User: How can a small helical binder cover exposed hydrophobic side chains while also satisfying the charges and backbone groups around them? That is the problem at this site on an ABC transporter domain-containing protein from Mesangiospermae.

Target: MATSSLSTVQSSFNPKPLQPSPQRVSPKLNSIRIPQNHSVHCGYSCFEVKDVSYRPPGTELNLLNKVTFSLPERRQLFNPFGLIFGQSGSGKTTLLQLLSGINKPTSGSICVQRYGNDGNPDQLPEQLSPEKVGIVFQFPERYFVADTIADEVTFGWPRRKSSLQVREHLALNLQRAVNWVGLNGVSLDKDPHSLSGGYKRRLALAIQLVEVPDLLILDEPLAGLDWKARADVVKLLKHLKKELTVLVVSHDLKELAALVDHSWRMEIGGFLREELLPV

Starting minibinder: SKEKVQKLAQLMIIFLVYHLFMSNPKVQKFVEEFKNVKSEKEVKELILEYYIYAVADQFGKPKVEDAPPEEREEILKEAQEYKDKFVEEIEKQ

Co-folded model of the target and the binder:
Amino acid sequence: MATSSLSTVQSSFNPKPLQPSPQRVSPKLNSIRIPQNHSVHCGYSCFEVKDVSYRPPGTELNLLNKVTFSLPERRQLFNPFGLIFGQSGSGKTTLLQLLSGINKPTSGSICVQRYGNDGNPDQLPEQLSPEKVGIVFQFPERYFVADTIADEVTFGWPRRKSSLQVREHLALNLQRAVNWVGLNGVSLDKDPHSLSGGYKRRLALAIQLVEVPDLLILDEPLAGLDWKARADVVKLLKHLKKELTVLVVSHDLKELAALVDHSWRMEIGGFLREELLPV
Amino acid sequence: SKEKVQKLAQLMIIFLVYHLFMSNPKVQKFVEEFKNVKSEKEVKELILEYYIYAVADQFGKPKVEDAPPEEREEILKEAQEYKDKFVEEIEKQ
């Protein structure tokens, strides 16, 4: 079970697990002449954070104060790439912990809102389920616990015979994820800790992509990498953006700028405001 | 040492989110327990408890006690190895 299960989350769930959609998205709408009467589609969704405040239990000060932003999923041809920047200690990691379901907001909401072709909401907002979120925290090698890549990527997979169809599904998805992140030339018998920092990031991404998420979140994905590995990760993120909505927390603004569609600064005290990249 | 306890607990919570599906009610319960640990002994015991659960679950057993004795020993050994490696990697820093 590579990607999902949750949560201090307010929702829980049962796992109406989102299957990674084999894609309700219609990627080729513009391959023909497109009459306006074609019901090609159809609405879109936004990941919406609305007036989110967070004060850890037993404390008096909010770490986040009415944080509001959205990351719209453009129609099929374009996936938004969001970047949150700002000083250390401003609340960026706290926000990612709320988005991942580790903590619940003190107030406000974190939802998916669907919109119709007319740009109006066409159903009630649905809480963002943590199983729909993939996340790679800073320095993912801290979380590798197995002796081989094979054992690391399959950690948590069921071993019983009755689970054969599940394992076959996961294995096919793993192969796809491995290829997607460019790990197909690496022996699965290797120790994950022997990988370069860039390949450690690719491994962490592959694990999160076994069940394709609706939103991929990365916390400082370039931290600790040399210039070549950083460039390789940026190229990988450009590739992933073709299929996924991505939200990144980073200080590496110039290196990521070409990917970024929406950006926000987190101010000290946990205040978020939209701001063009200062590059 | 309060800082070490908080570090182990936070990293274990992040590990649970990263490696395991958060929709699992048992994992959710562990996350809440990790938020409330107070000592280094307690946090290390809870880490081991989680890995015992996780490995037993991979063998299809809700509890390690439900496994035959040979399988039970394998589960406990593997869980101890995961816990030791997790703690060791964090303490190297």

Advisor: It needs close nonpolar packing, plus partners for any polar groups it takes out of water. Here the binder's first helix lies against the target's Ile102, Phe137, Tyr143 and Phe155, while its fourth reaches the target's charged Arg142, Asp147 and Arg159. All structures and binding changes here are computational predictions, not observations.

User: What does S23N do in the binder?

Advisor: Ser23, in the loop after helix 1, only grazes the target's Glu131. The mutation is predicted to be neutral. Asn23 rests more fully against that glutamate and the binder shifts, but the added contact appears to bring no net benefit. Ser23 stays.

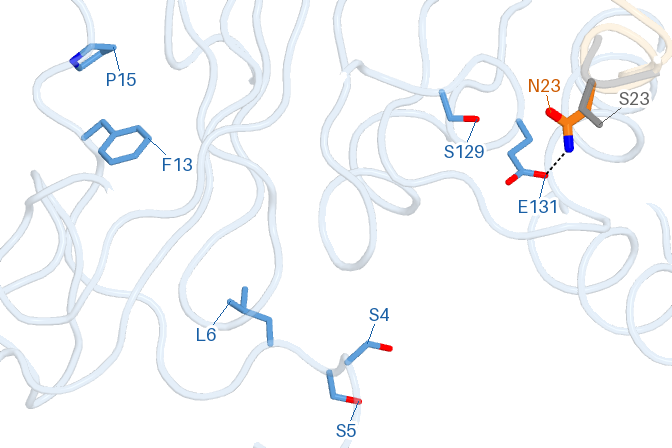
S23N is shown with the old side chain in gray, the new one in orange and target residues, including Ser129 and Glu131, in blue. In every panel, a dashed line is a polar contact in that particular model; the discussion ignores those that don't recur across predictions.

User: What about F21W?

Advisor: Phe21, in the same loop, has no lasting contact with the target. This design underperforms in silico and is set aside. The model cannot place it reliably, so the cause is uncertain, though the larger ring may be hard to accommodate.

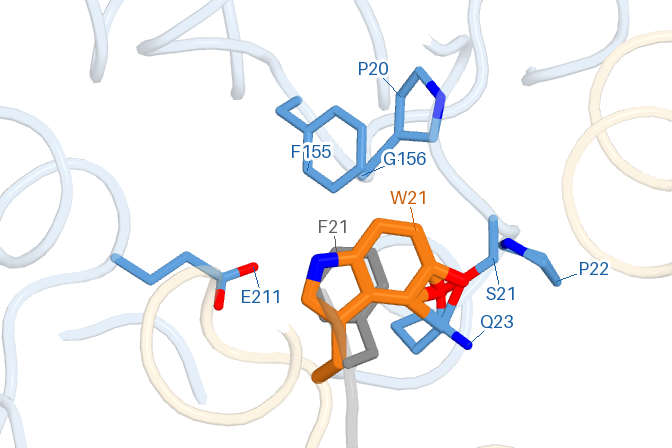
F21W is shown with target residues including Phe155, Gly156 and Glu211.

User: And F21L+E78Y?

Advisor: Phe21 lacks a steady partner, while Glu78 in helix 4 forms a salt bridge with the target's Arg159. The pair is predicted to be harmless, but is not kept. Leu21 brushes the target's Glu131 and Glu211, Tyr78 finds no stable contact, and the binder shifts, its Gln58 no longer lying against target Arg159. Either the salt bridge matters little or the other changes offset its loss.

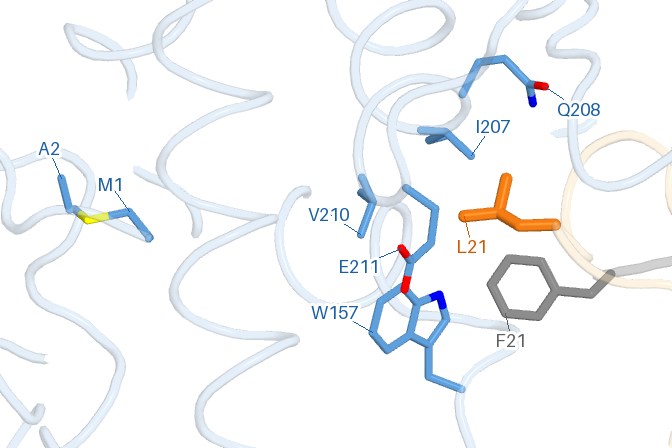
F21L is shown with target residues including Ile207, Gln208 and Glu211.

User: How does M22F+F59Q fare?

Advisor: Loop residue Met22 lightly touches the target's Gly101 and Pro130, and Phe59 in helix 3 leans on the target's Arg159. Together the mutations are expected to hurt, and they are dropped. No dependable binding arrangement emerges. A rigid ring might crowd the loop, or glutamine might cover the arginine less well.

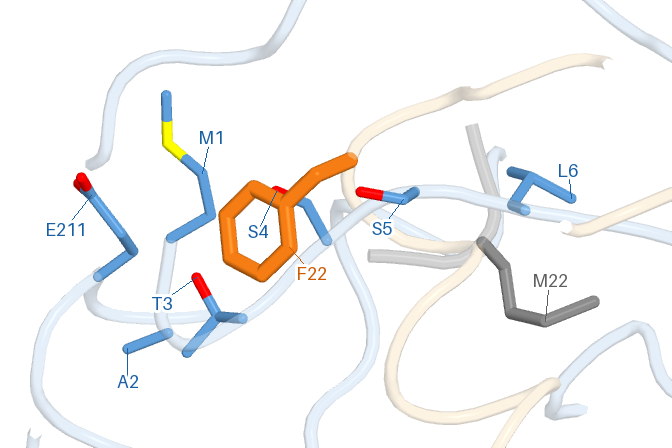
M22F is overlaid on the earlier design's pose, with target residues including Ser5, Leu6 and Glu211.

User: What happens with V17I+K85E?

Advisor: Val17 in helix 1 meets the target's Ile102. Lys85 in helix 4 lies against target Val145, hydrogen-bonds to the Ala146 backbone and forms a salt bridge with Asp147. This design is less likely to bind, by the model, so neither mutation stays. Its placement is uncertain. Glutamate could repel the target's aspartate, but crowding by isoleucine could also contribute.

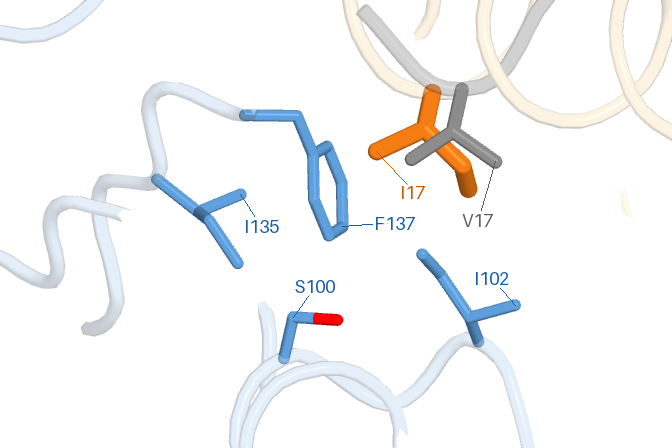
V17I is shown with the target's Ser100, Ile102, Ile135 and Phe137.

User: What about I14W?

Advisor: Ile14 in helix 1 nestles against the target's Phe137 and Tyr143. Tryptophan is predicted to be deleterious, so isoleucine remains. The new contacts cannot be assigned with confidence, but an indole may be too bulky beside those rings.

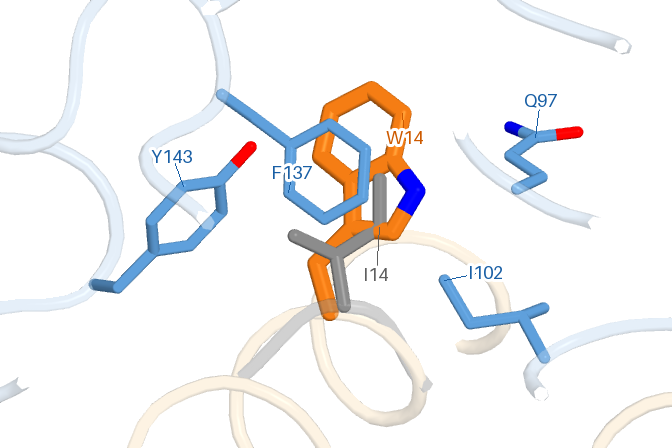
I14W is shown with the target's Gln97, Ile102, Phe137 and Tyr143.

User: And H19L+M22I?

Advisor: His19 in helix 1 hydrogen-bonds to the target's Glu152, while Met22 skims the target's Gly101 and Pro130. The combination is predicted to be harmful and is not kept. The model settles on no clear complex. Leucine cannot supply the hydrogen bond, and branched isoleucine may suit the loop poorly, so either could be responsible.

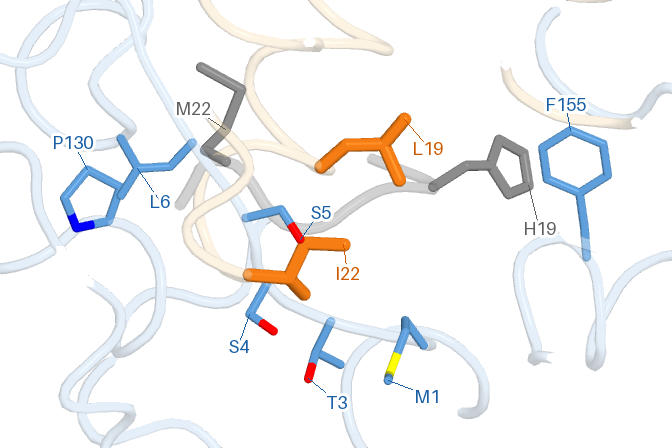
H19L+M22I is overlaid on the earlier design's pose, with target residues including Pro130 and Phe155.

User: What does F15M+F86V do?

Advisor: Phe15 in helix 1 contacts the target's Tyr143, Val145 and Phe155, and Phe86 in helix 4 meets that same valine. The design underperforms in silico, and both phenylalanines stay. There is no trustworthy structure to inspect, but removing both rings plausibly leaves this hydrophobic patch poorly covered.

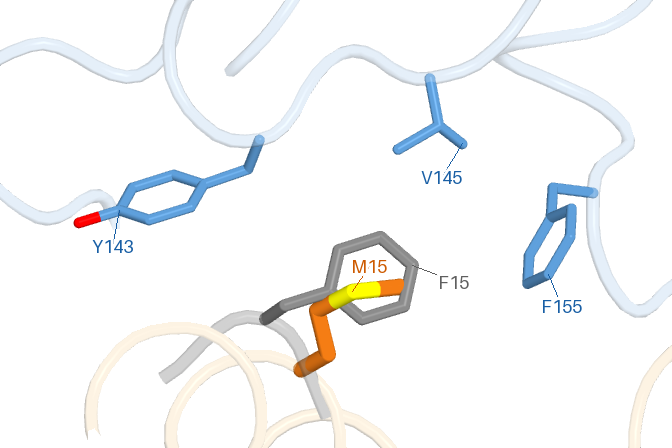
F15M is overlaid on the earlier design's pose, with the target's Tyr143, Val145 and Phe155.

User: How about Y82T?

Advisor: Tyr82 in helix 4 lies across the target's Val145 and Phe155. The mutation is expected to hurt, leaving the starting sequence as the best design so far. The binder's position becomes uncertain, and threonine is probably too short to span that surface.

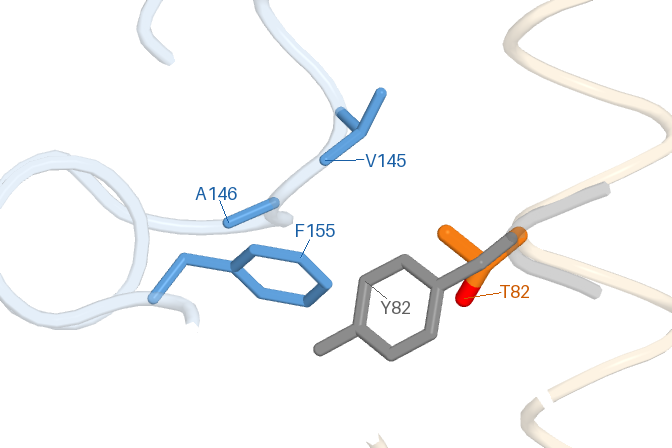
Y82T is shown with the target's Val145, Ala146 and Phe155.

User: What happens with F21K?

Advisor: Phe21 still has no regular partner on the target. Lysine is predicted to be strongly beneficial, making this the best design so far. Lys21 hydrogen-bonds to the backbone of target Val133. The binder shifts, bringing its Met22 against target Gly101 and its Phe59 against target Arg160. A flexible hydrogen-bond donor seems to suit this spot, offering the target's backbone something that phenylalanine and leucine lack and that rigid tryptophan may be unable to deliver.

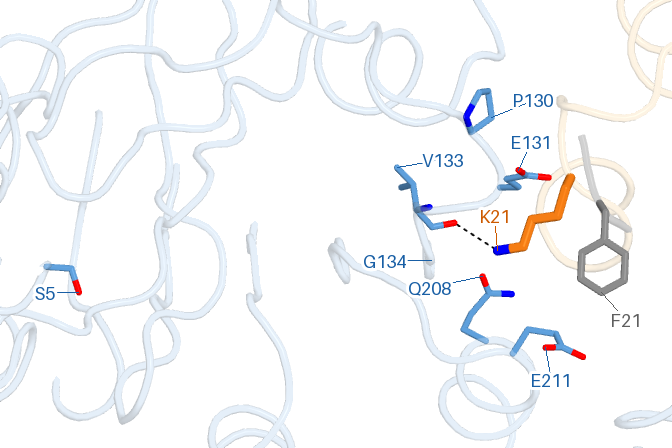
F21K is shown with target residues including Glu131, Val133 and Glu211.

User: And V31W on that design?

Advisor: Val31 in helix 2 makes only glancing contact with the target's Ile102. By the model, this design is far less likely to bind, so valine stays. Trp31 hydrogen-bonds to the Ile102 backbone, but binder Ile13 loses its packing against that residue, and binder Lys35 loses its hydrogen bonds to the same backbone and to target Asn103. The large ring apparently displaces more than it supplies.

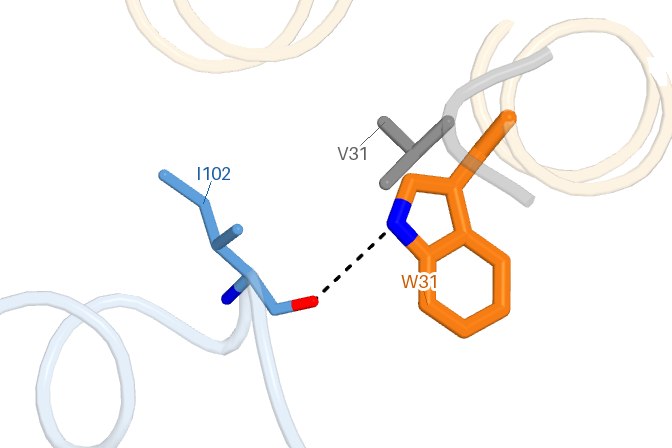
V31W is shown with the target's Ile102.

User: What does Y18F do?

Advisor: Tyr18 in helix 1 sits among the target's Val136, Ala204, Ile207 and Gln208. Its hydroxyl hydrogen-bonds to the Ala204 backbone, and its own backbone to Gln208. The mutation is predicted to be helpful and is carried forward with Lys21. Phe18 keeps the backbone bond and the packing with target Ala204, Ile207 and Gln208. It trades target Val136 for Tyr143, which binder Leu11 releases. The hydroxyl may have cost more to bury, or constrained the ring more, than its hydrogen bond repaid.

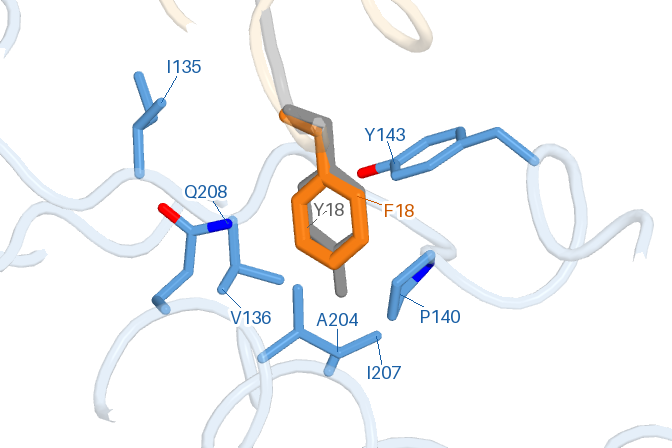
Y18F is shown with target residues including Tyr143, Ala204, Ile207 and Gln208.

User: How does Q93Y fare?

Advisor: Gln93, at the binder's C-terminus, touches and hydrogen-bonds to the target's Arg142. The mutation is predicted to be neutral and is not adopted. Tyr93 keeps the packing without the hydrogen bond, and binder Ile90 also meets the arginine, so extra surface contact may balance the loss.

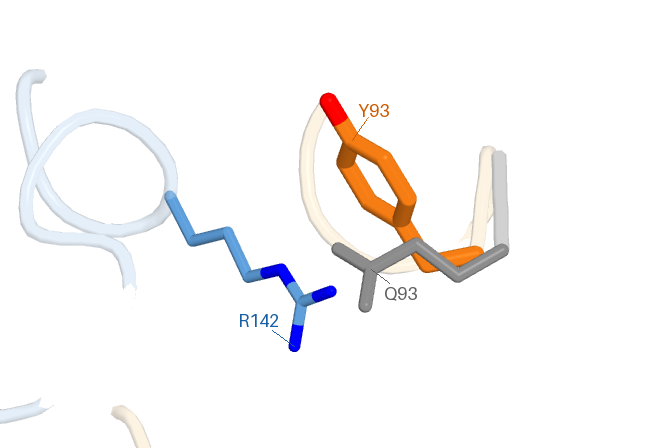
Q93Y is shown with the target's Arg142.

User: What about I14T+F18Y?

Advisor: Ile14 contacts the target's Phe137 and Tyr143, while Phe18 meets the target's Tyr143, Ala204, Ile207 and Gln208. This design underperforms by a wide margin in silico and is discarded. Thr14 retains the same partners, while Tyr18 loses target Tyr143 and does not regain its bond to Ala204. Binder Leu11 and Phe59 pick up target Tyr143 and Arg159, respectively. Burying unpaired hydroxyls is a plausible cost. Undoing Y18F probably explains part of the drop, but threonine's share is not isolated.

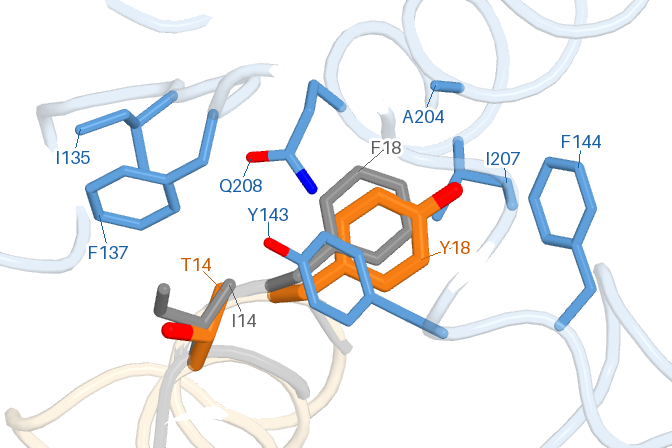
I14T+F18Y is shown with target residues including Phe137, Tyr143, Ala204 and Gln208.

User: And Y51F?

Advisor: Tyr51 in helix 3 rests against the target's Phe155. The mutation is expected neither to help nor to hurt, so tyrosine stays. Phe51 makes the same contact, suggesting that the hydroxyl contributes little.

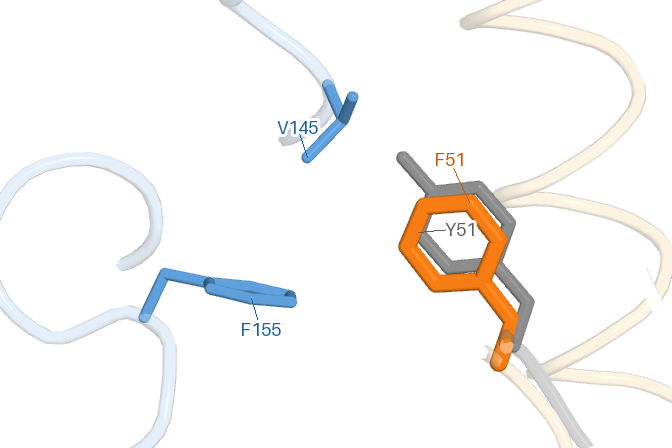
Y51F is shown with the target's Val145 and Phe155.

User: What happens with L11G+E81K?

Advisor: Leu11 in helix 1 now only brushes the target's Arg142, and Glu81 in helix 4 has no consistent target contact. The pair greatly outperforms the best design so far in silico, and both mutations are kept. Lys81 forms a salt bridge with target Asp147, while Gly11 grazes target Tyr143. Binder Phe18 moves from target Tyr143 to Phe144, and binder Tyr82 and Ile90 gain target Ala146 and Tyr143, respectively. Binder Lys85 gives up its hydrogen bond to the Ala146 backbone. The charge reversal may suit the aspartate while glycine makes room for closer packing, but neither mutation can be credited alone.

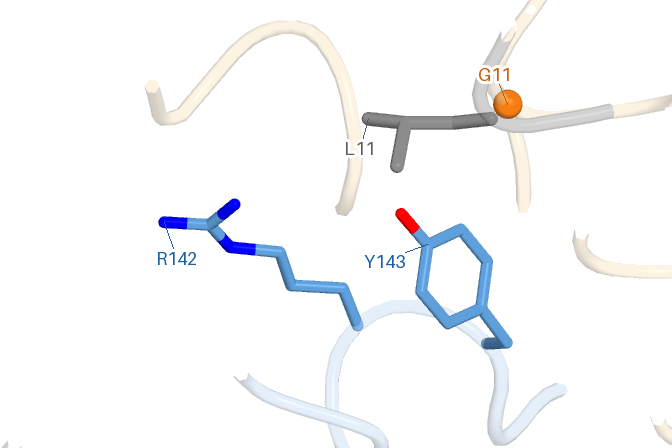
L11G is shown with the target's Arg142 and Tyr143.

User: What does F18Q+E89Q do?

Advisor: Phe18 lies among the target's Phe144, Ala204, Ile207 and Gln208, and Glu89 in helix 4 rests on the target's His193. The pair is predicted to be neutral and is not carried forward. Gln18 keeps the backbone bond to target Gln208, touches target Pro140 and hydrogen-bonds to its backbone. Gln89 hydrogen-bonds to the target's His193 and the backbones of its Arg142 and Phe144. Binder Lys35 gains packing with target Ile102, but binder His19 loses it with target Phe155, as does binder Met22 with target Gly101 and Ile102. New hydrogen bonds may compensate for lost hydrophobic contact.

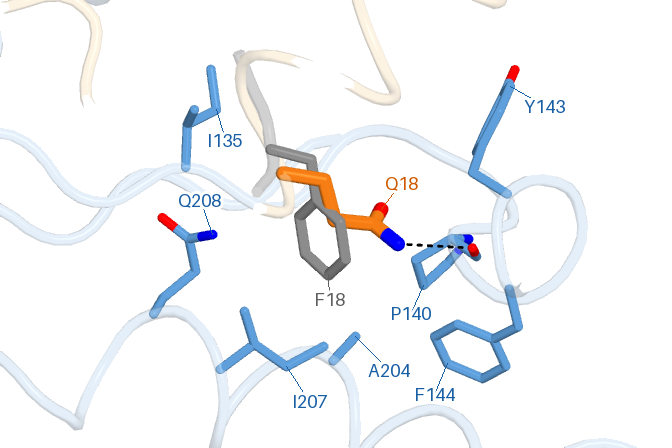
F18Q is shown with target residues including Pro140, Phe144 and Gln208.

User: Which design is best overall?

Advisor: It is the one carrying L11G+Y18F+F21K+E81K, which has a confidently modelled interface and is predicted to be far more likely to bind than the start.

Its sequence is: SKEKVQKLAQGMIIFLVFHLKMSNPKVQKFVEEFKNVKSEKEVKELILEYYIYAVADQFGKPKVEDAPPEEREEILKEAQKYKDKFVEEIEKQ

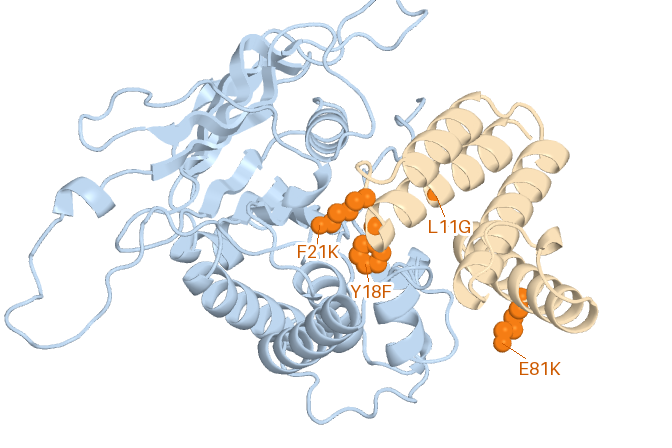
The whole final complex is shown with the target in pale blue, the binder in pale orange and the side chains that differ from the start as orange spheres.

User: What does this target want from a binder?

Advisor: The predictions favor a hydrophobic center. On binder helix 1, aliphatic Ile13 and Val17 cover target Ile102, Ile14 meets target Phe137 and Tyr143, and Phe18 fits beside target Ala204 and Ile207. Phenylalanine is preferred to tyrosine at 18, although glutamine is tolerated alongside E89Q. Aromatic rings at binder positions 15, 51, 82 and 86 cover the patch formed by target Val145 and Phe155.

Around that center, they favor hydrogen-bond donors and positive charges. Binder Lys21 reaches the target's backbone, at Glu131 in the final design. Binder His19 pairs with target Glu152, binder Lys35 with target Ile102 and Asn103, and binder Lys81, introduced together with Gly11, with target Asp147.

The predictions disfavor tryptophan at binder positions 14, 21 and 31, and threonine at 82. Less directly, paired mutations argue against a polar residue at 14, an acid at 85, removing both rings at 15 and 86, and replacing Met22 together with His19 or Phe59. A new hydrogen bond is not expected to help if it costs too much of the surrounding interface.